# Reading a Minibinder Against an HEPN Domain-Containing Protein, One Substitution at a Time

The target is an HEPN domain-containing protein from the DPANN group of archaea, and the binder is a 65-residue minibinder.

Target sequence: MKEIRIVLDRANELIKRADHMFYITYPLIKDNKLIITMAENISNGMSHAMDAILMYERLYKRISIYPEDFNVKMGIFRDSIAKRYNIEKEHINLIRDLKMFLEERKNSGAEFMKNDKYAFFNQKQELKSLGLDRIKQNLNMSKEFIRKVNGILTNVTTRF

Starting binder sequence: MKEVDLHLSDNFLKSPNGREKLEEMEEKLKDLISAAGKSPPGSPSDSPLDKEELEDFYEELKKAL

Predicted starting complex, target first:
């Protein structure tokens, strides 16, 4: 139970950091590299919230023991958990898409920034991009997702 | 003042295929510029570059070649 709370608290903290960067830090500094930092906080925050639910479901043996591999965890979450808690398909897609975007970025040798957008060529020489308009949408979706996860897990914390 | 920045990593530039990859990027940008204005809506993790942004990226890449 304490481990689940720690993971969920970290998820909430990361989303709050992304929100502060979008509404306060970015308007003041206007550094387009913050687009990636915000994306990382959103992605990690949503992943930690997913992990909290997986740990809860594992605690009650509703799912089998699973490895820490992201793709395995996403499969279990999508196939076994999302329907039970009526989690929006859009939220599931965001977790996957943003994680893949950030993983591809790590291996890029060429990046470009202009007009509140960040772009890079991936290993397949495909141009990938992310802008402040999309970050706002992702941030709003992440808030909806984490609010739902907080609601699901609140009864566990109040029992103790 | 333009908020434009191109960064090419040193490891990429020194790789055995680095110049060939830069030339591929240049060709891909030309194709994207020709196709700009017919781009479908992107995924939640994408914000496609418009034609002007693609042209600016292309010109900055040419300076590096």
């Amino acid at each position: 139970m304490k481990e689940i709370r720690i993971v969920l608290d970290r998820a909430n903290e990361l989303i709050k950091r992304a929100d502060h960067m979008f509404y306060i830090t970015y308007p003041l500094i206007k550094d387009n590299k913050l687009i990636i930092t915000m994306a990382e906080n959103i992605s990690n925050g949503m992943s930690h919230a997913m992990d909290a639910i997986l740990m809860y479901e594992r605690l009650y043996k509703r799912i089998s023991i699973y490895p820490e591999d992201f793709n395995v965890k996403m499969g279990i979450f999508r196939d076994s958990i999302a329907k039970r808690y009526n989690i929006e398909k859009e939220h599931i897609n965001l977790i996957r898409d943003l994680k893949m975007f950030l993983e591809e970025r790590k291996n890029s040798g060429a990046e470009f920034m202009k007009n509140d957008k960040y772009a890079f060529f991936n290993q397949k020489q495909e141009l990938k991009s992310l802008g402040l308009d999309r970050i706002k949408q992702n941030l709003n979706m992440s808030k909806e997702f984490i609010r739902k996860v907080n609601g699901i897990l609140t009864n566990v914390t109040t029992r103790f | 003042m333009k908020e434009v920045d191109l960064h090419l990593s040193d490891n990429f530039l020194k790789s055995p295929n680095g110049r060939e990859k830069l030339e591929e990027m240049e060709e891909k940008l030309k194709d994207l510029i020709s196709a700009a204005g017919k781009s479908p809506p992107g995924s939640p993790s994408d914000s496609p570059l418009d034609k002007e942004e693609l042209e600016d990226f292309y010109e900055e890449l040419k300076k590096a070649l």

Every structure and every ranking below is computed; none of it has been measured at the bench.

## 1. E3->I

What happens when a charged residue in the binder's opening loop becomes a greasy one, E3->I? The variant comes out level with the starting design in the prediction, so the starting design remains the current lead. Binder E3 only grazes the target's M113 and K114, and I3 does the same. With so little contact at stake, the change from charged to nonpolar probably has little to act on.

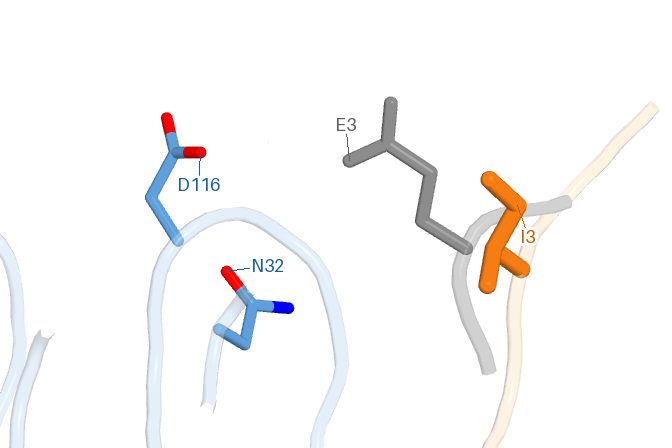
Binder E3->I, with the old side chain in gray, the new one in orange and target residues N32 and D116 in blue. Each close-up shows one of several predicted models, with close polar atoms joined by dashes; the text goes by what most predictions agree on, which may be fewer bonds.

## 2. P48->G

How does the loop before the third helix respond when its proline is swapped for the smallest residue, P48->G? This round ranks better in the prediction, and P48->G is carried into the current lead. The binder's backbone at 48 keeps its hydrogen bond to target K117. Around it, binder L49 newly reaches L127 and F57 reaches A119, while S47 gives up its contact with L130 and its side-chain hydrogen bonds to D133 and the backbone of G131. Glycine is more flexible than proline, which may let the loop settle into this arrangement.

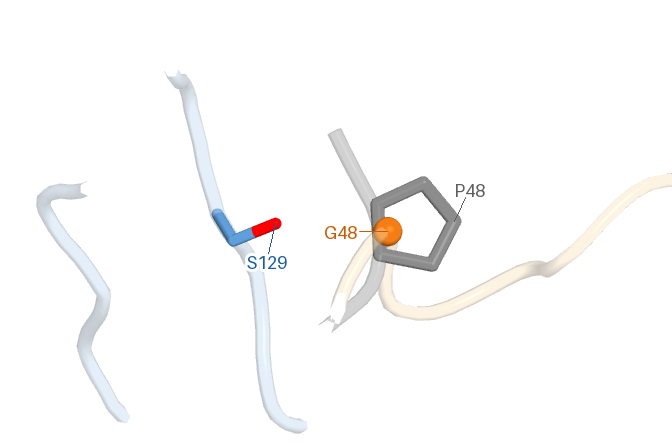
Binder P48->G, drawn with target residue S129.

## 3. V4->N and L29->R

Can two nonpolar positions, one in the first loop and one in the second helix, take polar replacements, V4->N and L29->R together? The pair is predicted to bind far worse, and the current lead stays. Before the change, V4 rests against target K114 and L29 against the ring of F121. Afterward the model finds no reliable placement for the binder, so there are no new contacts to compare. Placing a positive charge where leucine met an aromatic ring is a plausible cause, but the two substitutions are not separated here.

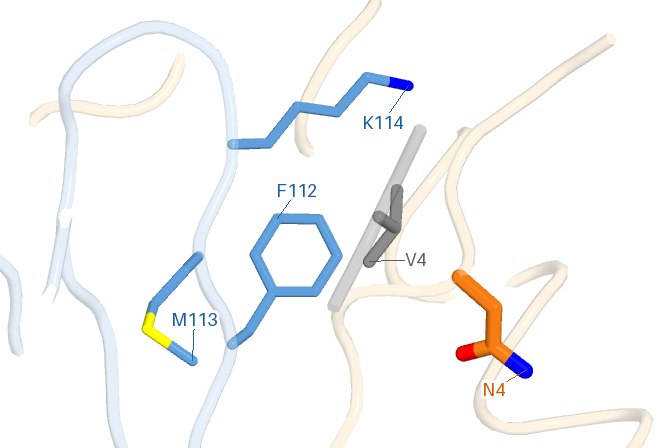
Binder V4->N, drawn with target residues F112, M113 and K114.

## 4. D5->R and F57->M

Suppose the first strand has its charge reversed and the third helix trades an aromatic side chain for a flexible one: D5->R with F57->M. Does the design notice? Overall, barely: it ranks about even with the current lead, which is kept. R5 still pairs backbone to backbone with target M113 and touches it, just as D5 does. M57 stays on F112 but exchanges K114 and A119 for L127. Elsewhere, the backbone of K2 gains a hydrogen bond to K114 and K21 meets Q125, while K28 leaves F121. Methionine is also nonpolar, which may be why it can stand in for phenylalanine.

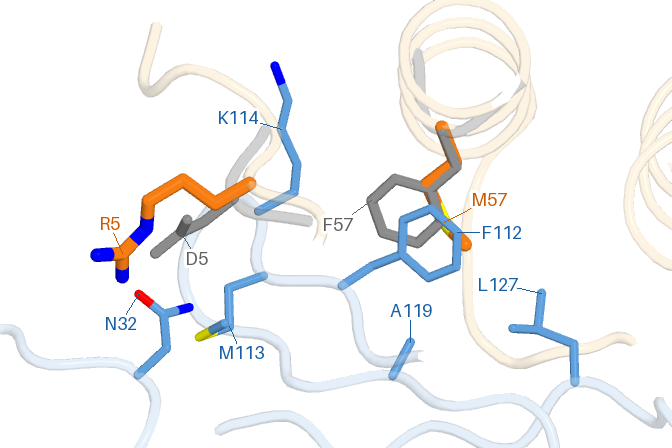
Binder D5->R and F57->M, drawn with target residues including F112, M113, K114 and L127.

## 5. D5->L, F12->H and E53->R

What if three positions change at once: D5->L in the first strand, F12->H in the first helix and E53->R in the third? The prediction shows a large loss, and none of the three is adopted. In the current lead, D5 pairs with the backbone of target M113, F12 sits against G109, and E53 forms a salt bridge with K117 and a hydrogen bond to N115. The variant has no dependable pose in which to look for replacements. Arginine at 53 would bring positive charge toward a lysine, a likely source of trouble, though the blame cannot be assigned among three changes.

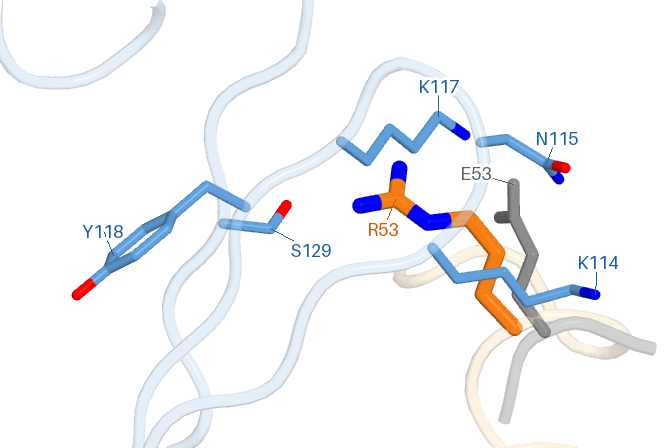
Binder E53->R, with the variant laid onto the earlier design's pose, near target residues K114, N115 and K117.

## 6. F12->L, S47->A and E53->D

Now consider gentler changes in some of the same regions: F12->L in the first helix, S47->A in the loop and E53->D in the third helix. Where does this set land? It scores above the current lead in the prediction, and all three substitutions are carried forward. L12 remains against target G109. A47 keeps its backbone hydrogen bond to S129 and now also touches K117, S129 and L130. D53 loses the hydrogen bond to N115 but forms salt bridges with both K114 and K117. Nearby, V4 gains F112 and S9 gains G109, while D56 no longer rests on K114. Keeping a negative charge beside two lysines probably helps, but the set was tested only as a whole.

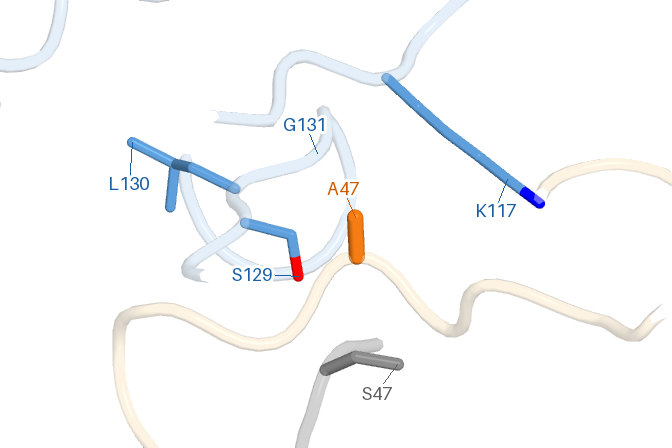
Binder S47->A, with the old binder laid onto the new pose, near target residues K117, S129, L130 and G131.

## 7. M1->N and S9->T

Does a slightly larger hydroxyl residue suit the loop after the first strand, when S9->T arrives together with M1->N at the chain's start? The pair brings a predicted gain, and both substitutions join the current lead. Position 1 has no lasting contact with the target before or after. T9 keeps the backbone pairing with G109, adds side-chain hydrogen bonds to the backbones of S108 and G109, and touches S108, G109 and E111. Binder N11 also gains contacts with K106 and N107, while V4 leaves F112 and L8 leaves A110. Threonine keeps serine's hydroxyl and adds a methyl group, which may account for the closer fit, although M1->N has not been ruled out as a contributor.

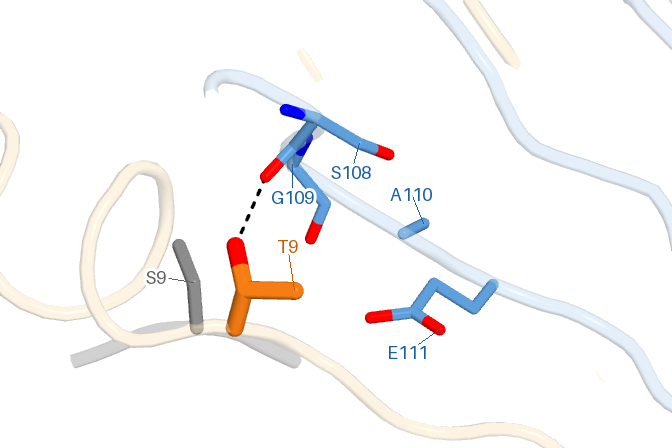
Binder S9->T, drawn with target residues S108, G109, A110 and E111.

## 8. D5->R and L49->F

With D5->R back, this time beside a bulkier loop residue, L49->F, which way does the ranking move? The variant is predicted to bind worse, so the current lead is unchanged. R5 preserves the backbone pairing with target M113 and adds a hydrogen bond to N32. F49 keeps leucine's contacts with K117, L127 and S129 and adds A119. Around it, A47 gives up K117 and L130, and F57 gives up A119. The larger ring may crowd its neighbors; D5->R came out level in its earlier pairing, which makes L49->F the stronger suspect without settling the matter.

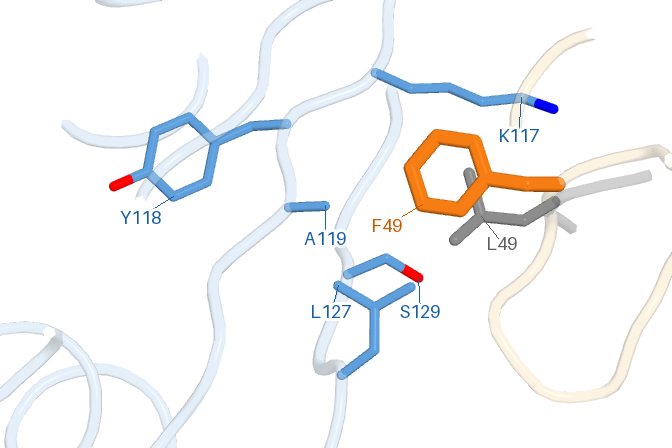
Binder L49->F, drawn with target residues K117, A119, L127 and S129.

## 9. G42->M

Is there room for a long side chain in the loop between the second and third helices, where G42->M is the only change? The answer is a large predicted loss, and G42 stays. The original glycine merely brushes target R134, so lost contacts do not explain the size of the drop. The variant yields no trustworthy pose to inspect. One possibility is that the loop needs glycine's small size or flexibility.

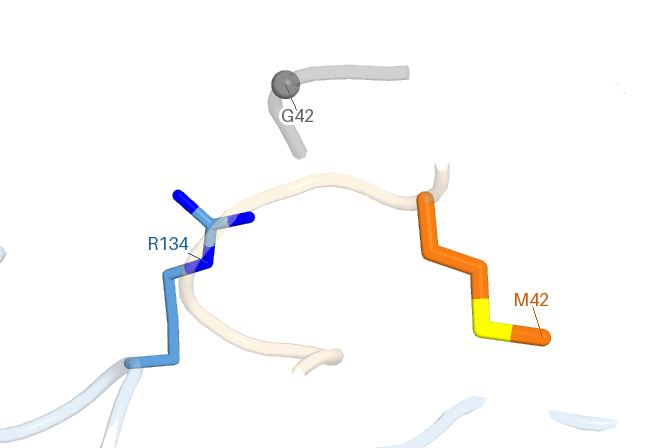
Binder G42->M, with the variant laid onto the earlier design's pose, near target residue R134.

## 10. L6->A

How much does a leucine in the first strand matter if it is trimmed to alanine, L6->A? Enough that the variant comes out behind in the prediction, and the current lead stands. Both L6 and A6 touch target F112, so the contact survives in name. Several neighbors shift: D5 touches M113, K28 reaches Q125 and E52 forms a salt bridge with K114, while A47 leaves K117. Those additions do not make up the difference. Alanine is smaller and probably covers less of the aromatic ring.

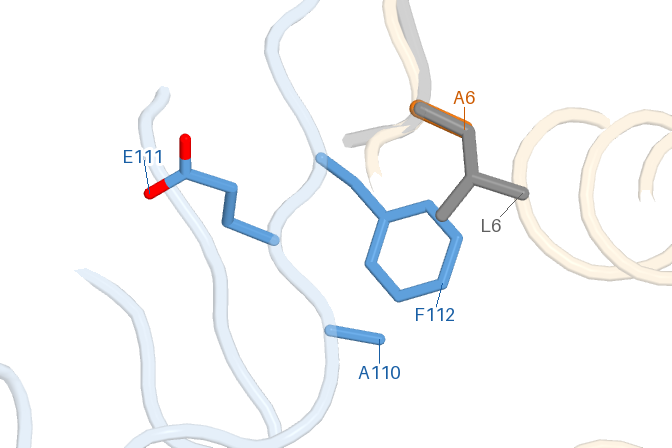
Binder L6->A, drawn with target residues A110, E111 and F112.

## 11. D5->R

What does D5->R do with no companion? By itself it ranks about the same as the current lead, which is not replaced. R5 keeps the backbone pairing with target M113 and also rests against that residue. In exchange, A47 loses K117 and L130, and L49 loses K117. Because the pairing runs through the backbone, the side chain's charge may matter little here.

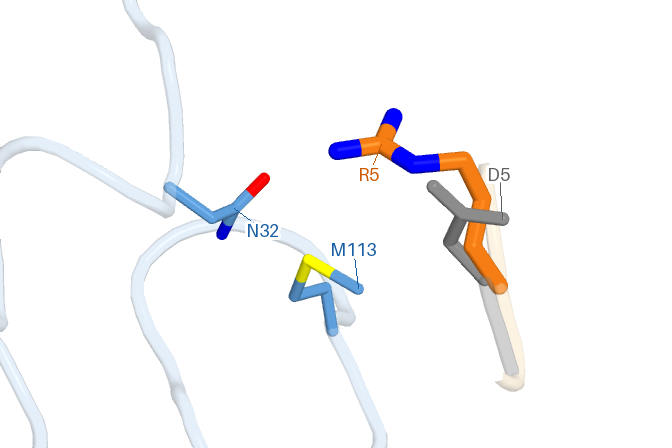
Binder D5->R, drawn with target residues N32 and M113.

## 12. P44->E

Would an acidic residue serve in place of the loop proline at 44, as in P44->E? The variant scores neither clearly above nor clearly below the current lead in the prediction, so P44 is retained. That proline touches target L94 and D97, and its backbone hydrogen-bonds to N138; E44 has no lasting contact at all. D53 additionally comes to rest on K117, but A47 loses its contact with K117 and its backbone bond to S129. The contacts at 44 apparently carry little weight in this ranking.

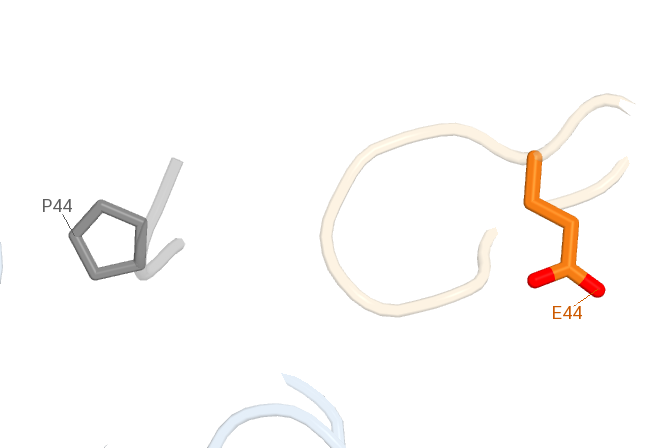
Binder P44->E, with the old binder laid onto the new pose and no target residue close enough to be drawn.

## 13. E26->I and F57->M

If F57->M returns with a different partner, E26->I in the second helix, does the balance change? No clear difference appears in the prediction, and the current lead holds. Position 26 has no lasting target contact with either side chain. M57 again stays on target F112, giving up K114 and A119 for L127. V4 gains F112, while A47 loses K117 and L130. One nonpolar side chain seems able to replace another at 57.

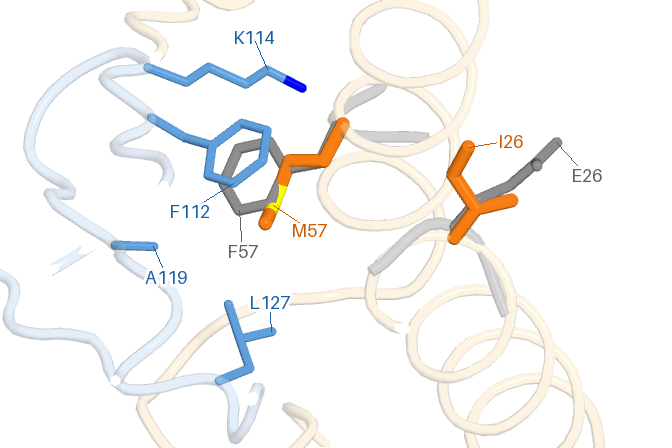
Binder E26->I and F57->M, drawn with target residues F112, K114, A119 and L127.

## 14. K2->S

Does the lysine near the start of the chain earn its place, or will a small polar residue do, K2->S? The two are predicted to be about equal, and K2 is kept. K2 makes no lasting contact with the target, and S2 only skims K114. So slight a touch gives little reason to expect a shift.

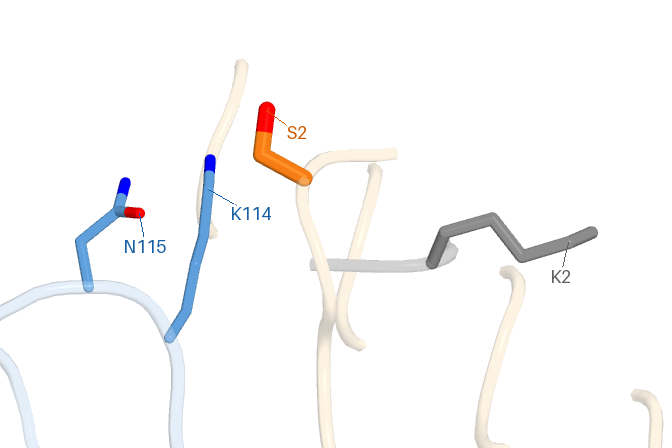
Binder K2->S, with the old binder laid onto the new pose, near target residues K114 and N115.

## 15. H7->R and T9->S

What becomes of the first strand's edge when H7->R is combined with a return to serine, T9->S? The pair ranks level with the current lead, which remains in place. R7 keeps its backbone pairing with target E111 but no longer rests its side chain there. S9 retains the pairing and contact with G109, yet loses the side-chain hydrogen bonds to S108 and G109. N11 also loses K106 and N107, while L8 regains A110. The preserved backbone pairing may cushion these losses, though the two changes could also offset each other.

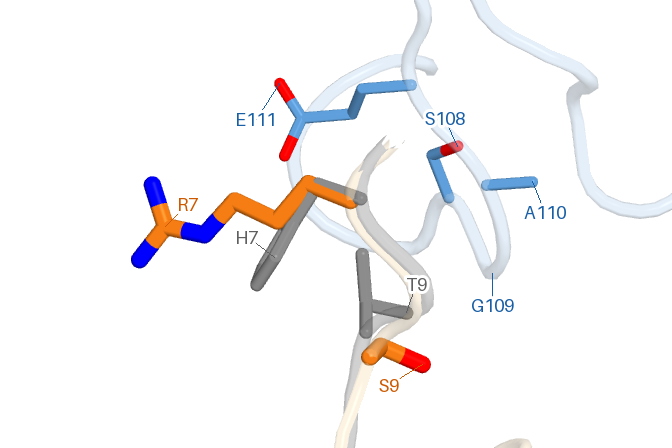
Binder H7->R and T9->S, drawn with target residues S108, G109, A110 and E111.

## 16. L6->A, K28->D and L49->F

What if L6->A and L49->F are joined by a charge reversal in the second helix, K28->D? The trio is predicted to bind far worse, and the current lead is untouched. Before the change, L6 sits on target F112, K28 on F121, and L49 on K117, L127 and S129. No reliable pose emerges afterward. Trimming L6 already carries a predicted loss by itself, so less nonpolar cover may contribute, but the rest cannot be divided between the other two.

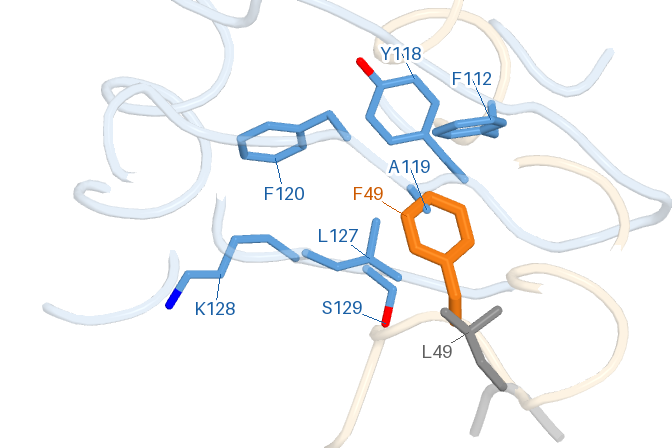
Binder L49->F, with the variant laid onto the earlier design's pose, near target residues including A119, L127 and S129.

## 17. K28->D and F57->M

And if K28->D is tried with only F57->M beside it? The pair ranks worse in the prediction, leaving the current lead as it was. D28 still touches target F121, M57 makes its familiar exchange of K114 and A119 for L127, and the backbone of K21 gains a hydrogen bond to Q125. These contacts do not explain the drop. Since F57->M came out level in two other pairings, K28->D is the likelier cause; aspartate's shorter side chain may cover the F121 ring less well.

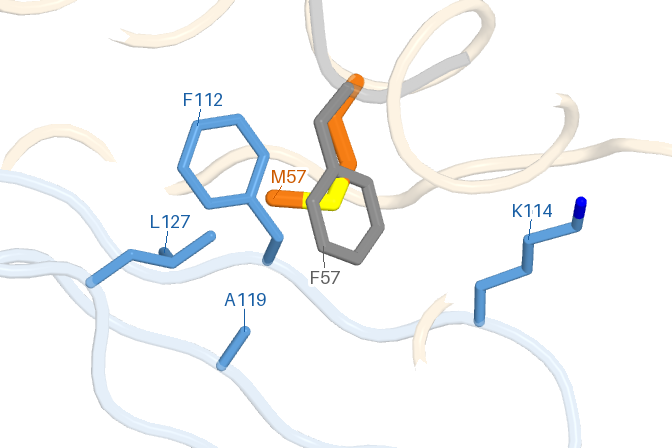
Binder F57->M, drawn with target residues F112, K114, A119 and L127.

## The design that remains

The best design overall is the lead from round 7, carrying M1->N, S9->T, F12->L, S47->A, P48->G and E53->D. It is predicted to rank far better than the starting design.

Final binder sequence: NKEVDLHLTDNLLKSPNGREKLEEMEEKLKDLISAAGKSPPGSPSDAGLDKEDLEDFYEELKKAL

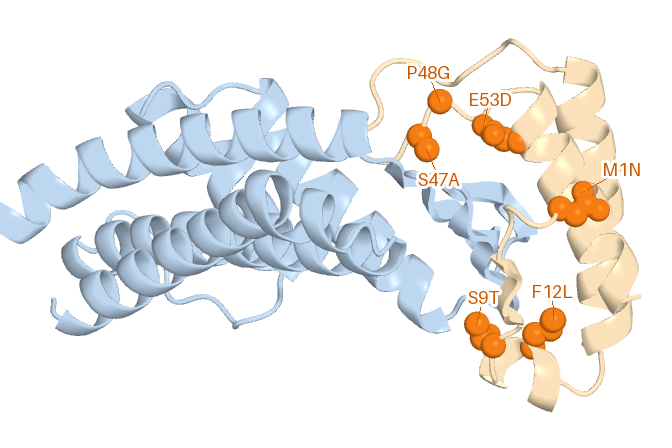
The whole final complex, with the target in pale blue, the binder in pale orange and the side chains that differ from the start as orange spheres.

## What this target wants from a binder

The predictions favor a first strand that pairs by backbone with target M113 and E111. Side chains there are not all equal: position 5 accepts aspartate or arginine, whereas position 6 favors leucine over alanine against F112. Arginine at 7 was tolerated only alongside T9->S. At 9, a small hydroxyl residue fits beside G109; threonine arrived with a gain, but serine later came out level in a pair, so its advantage is uncertain.

Near K114 and K117, the predictions favor acids at 53 and 56. Aspartate at 53 belongs to a winning set and arginine to a losing one, though neither was tested alone, and 56 was never varied. Around F112, F121 and L127, nonpolar cover is favored: leucine at 29, and phenylalanine or methionine at 57. Lysine at 28 looks preferable to aspartate, with some doubt because the swap always had company.

In the loops, glycine is favored at 48 and strongly at 42, where methionine brings a large predicted loss. Alanine at 47 came with a gain as part of a set. Leucine at 49 seems a safer choice than phenylalanine, which appeared only in losing combinations. Positions 2, 3 and 44 look permissive in the changes tried. The main things to avoid are bulk at 42, a trimmed side chain at 6 and, more tentatively, positive charge at 29 or 53.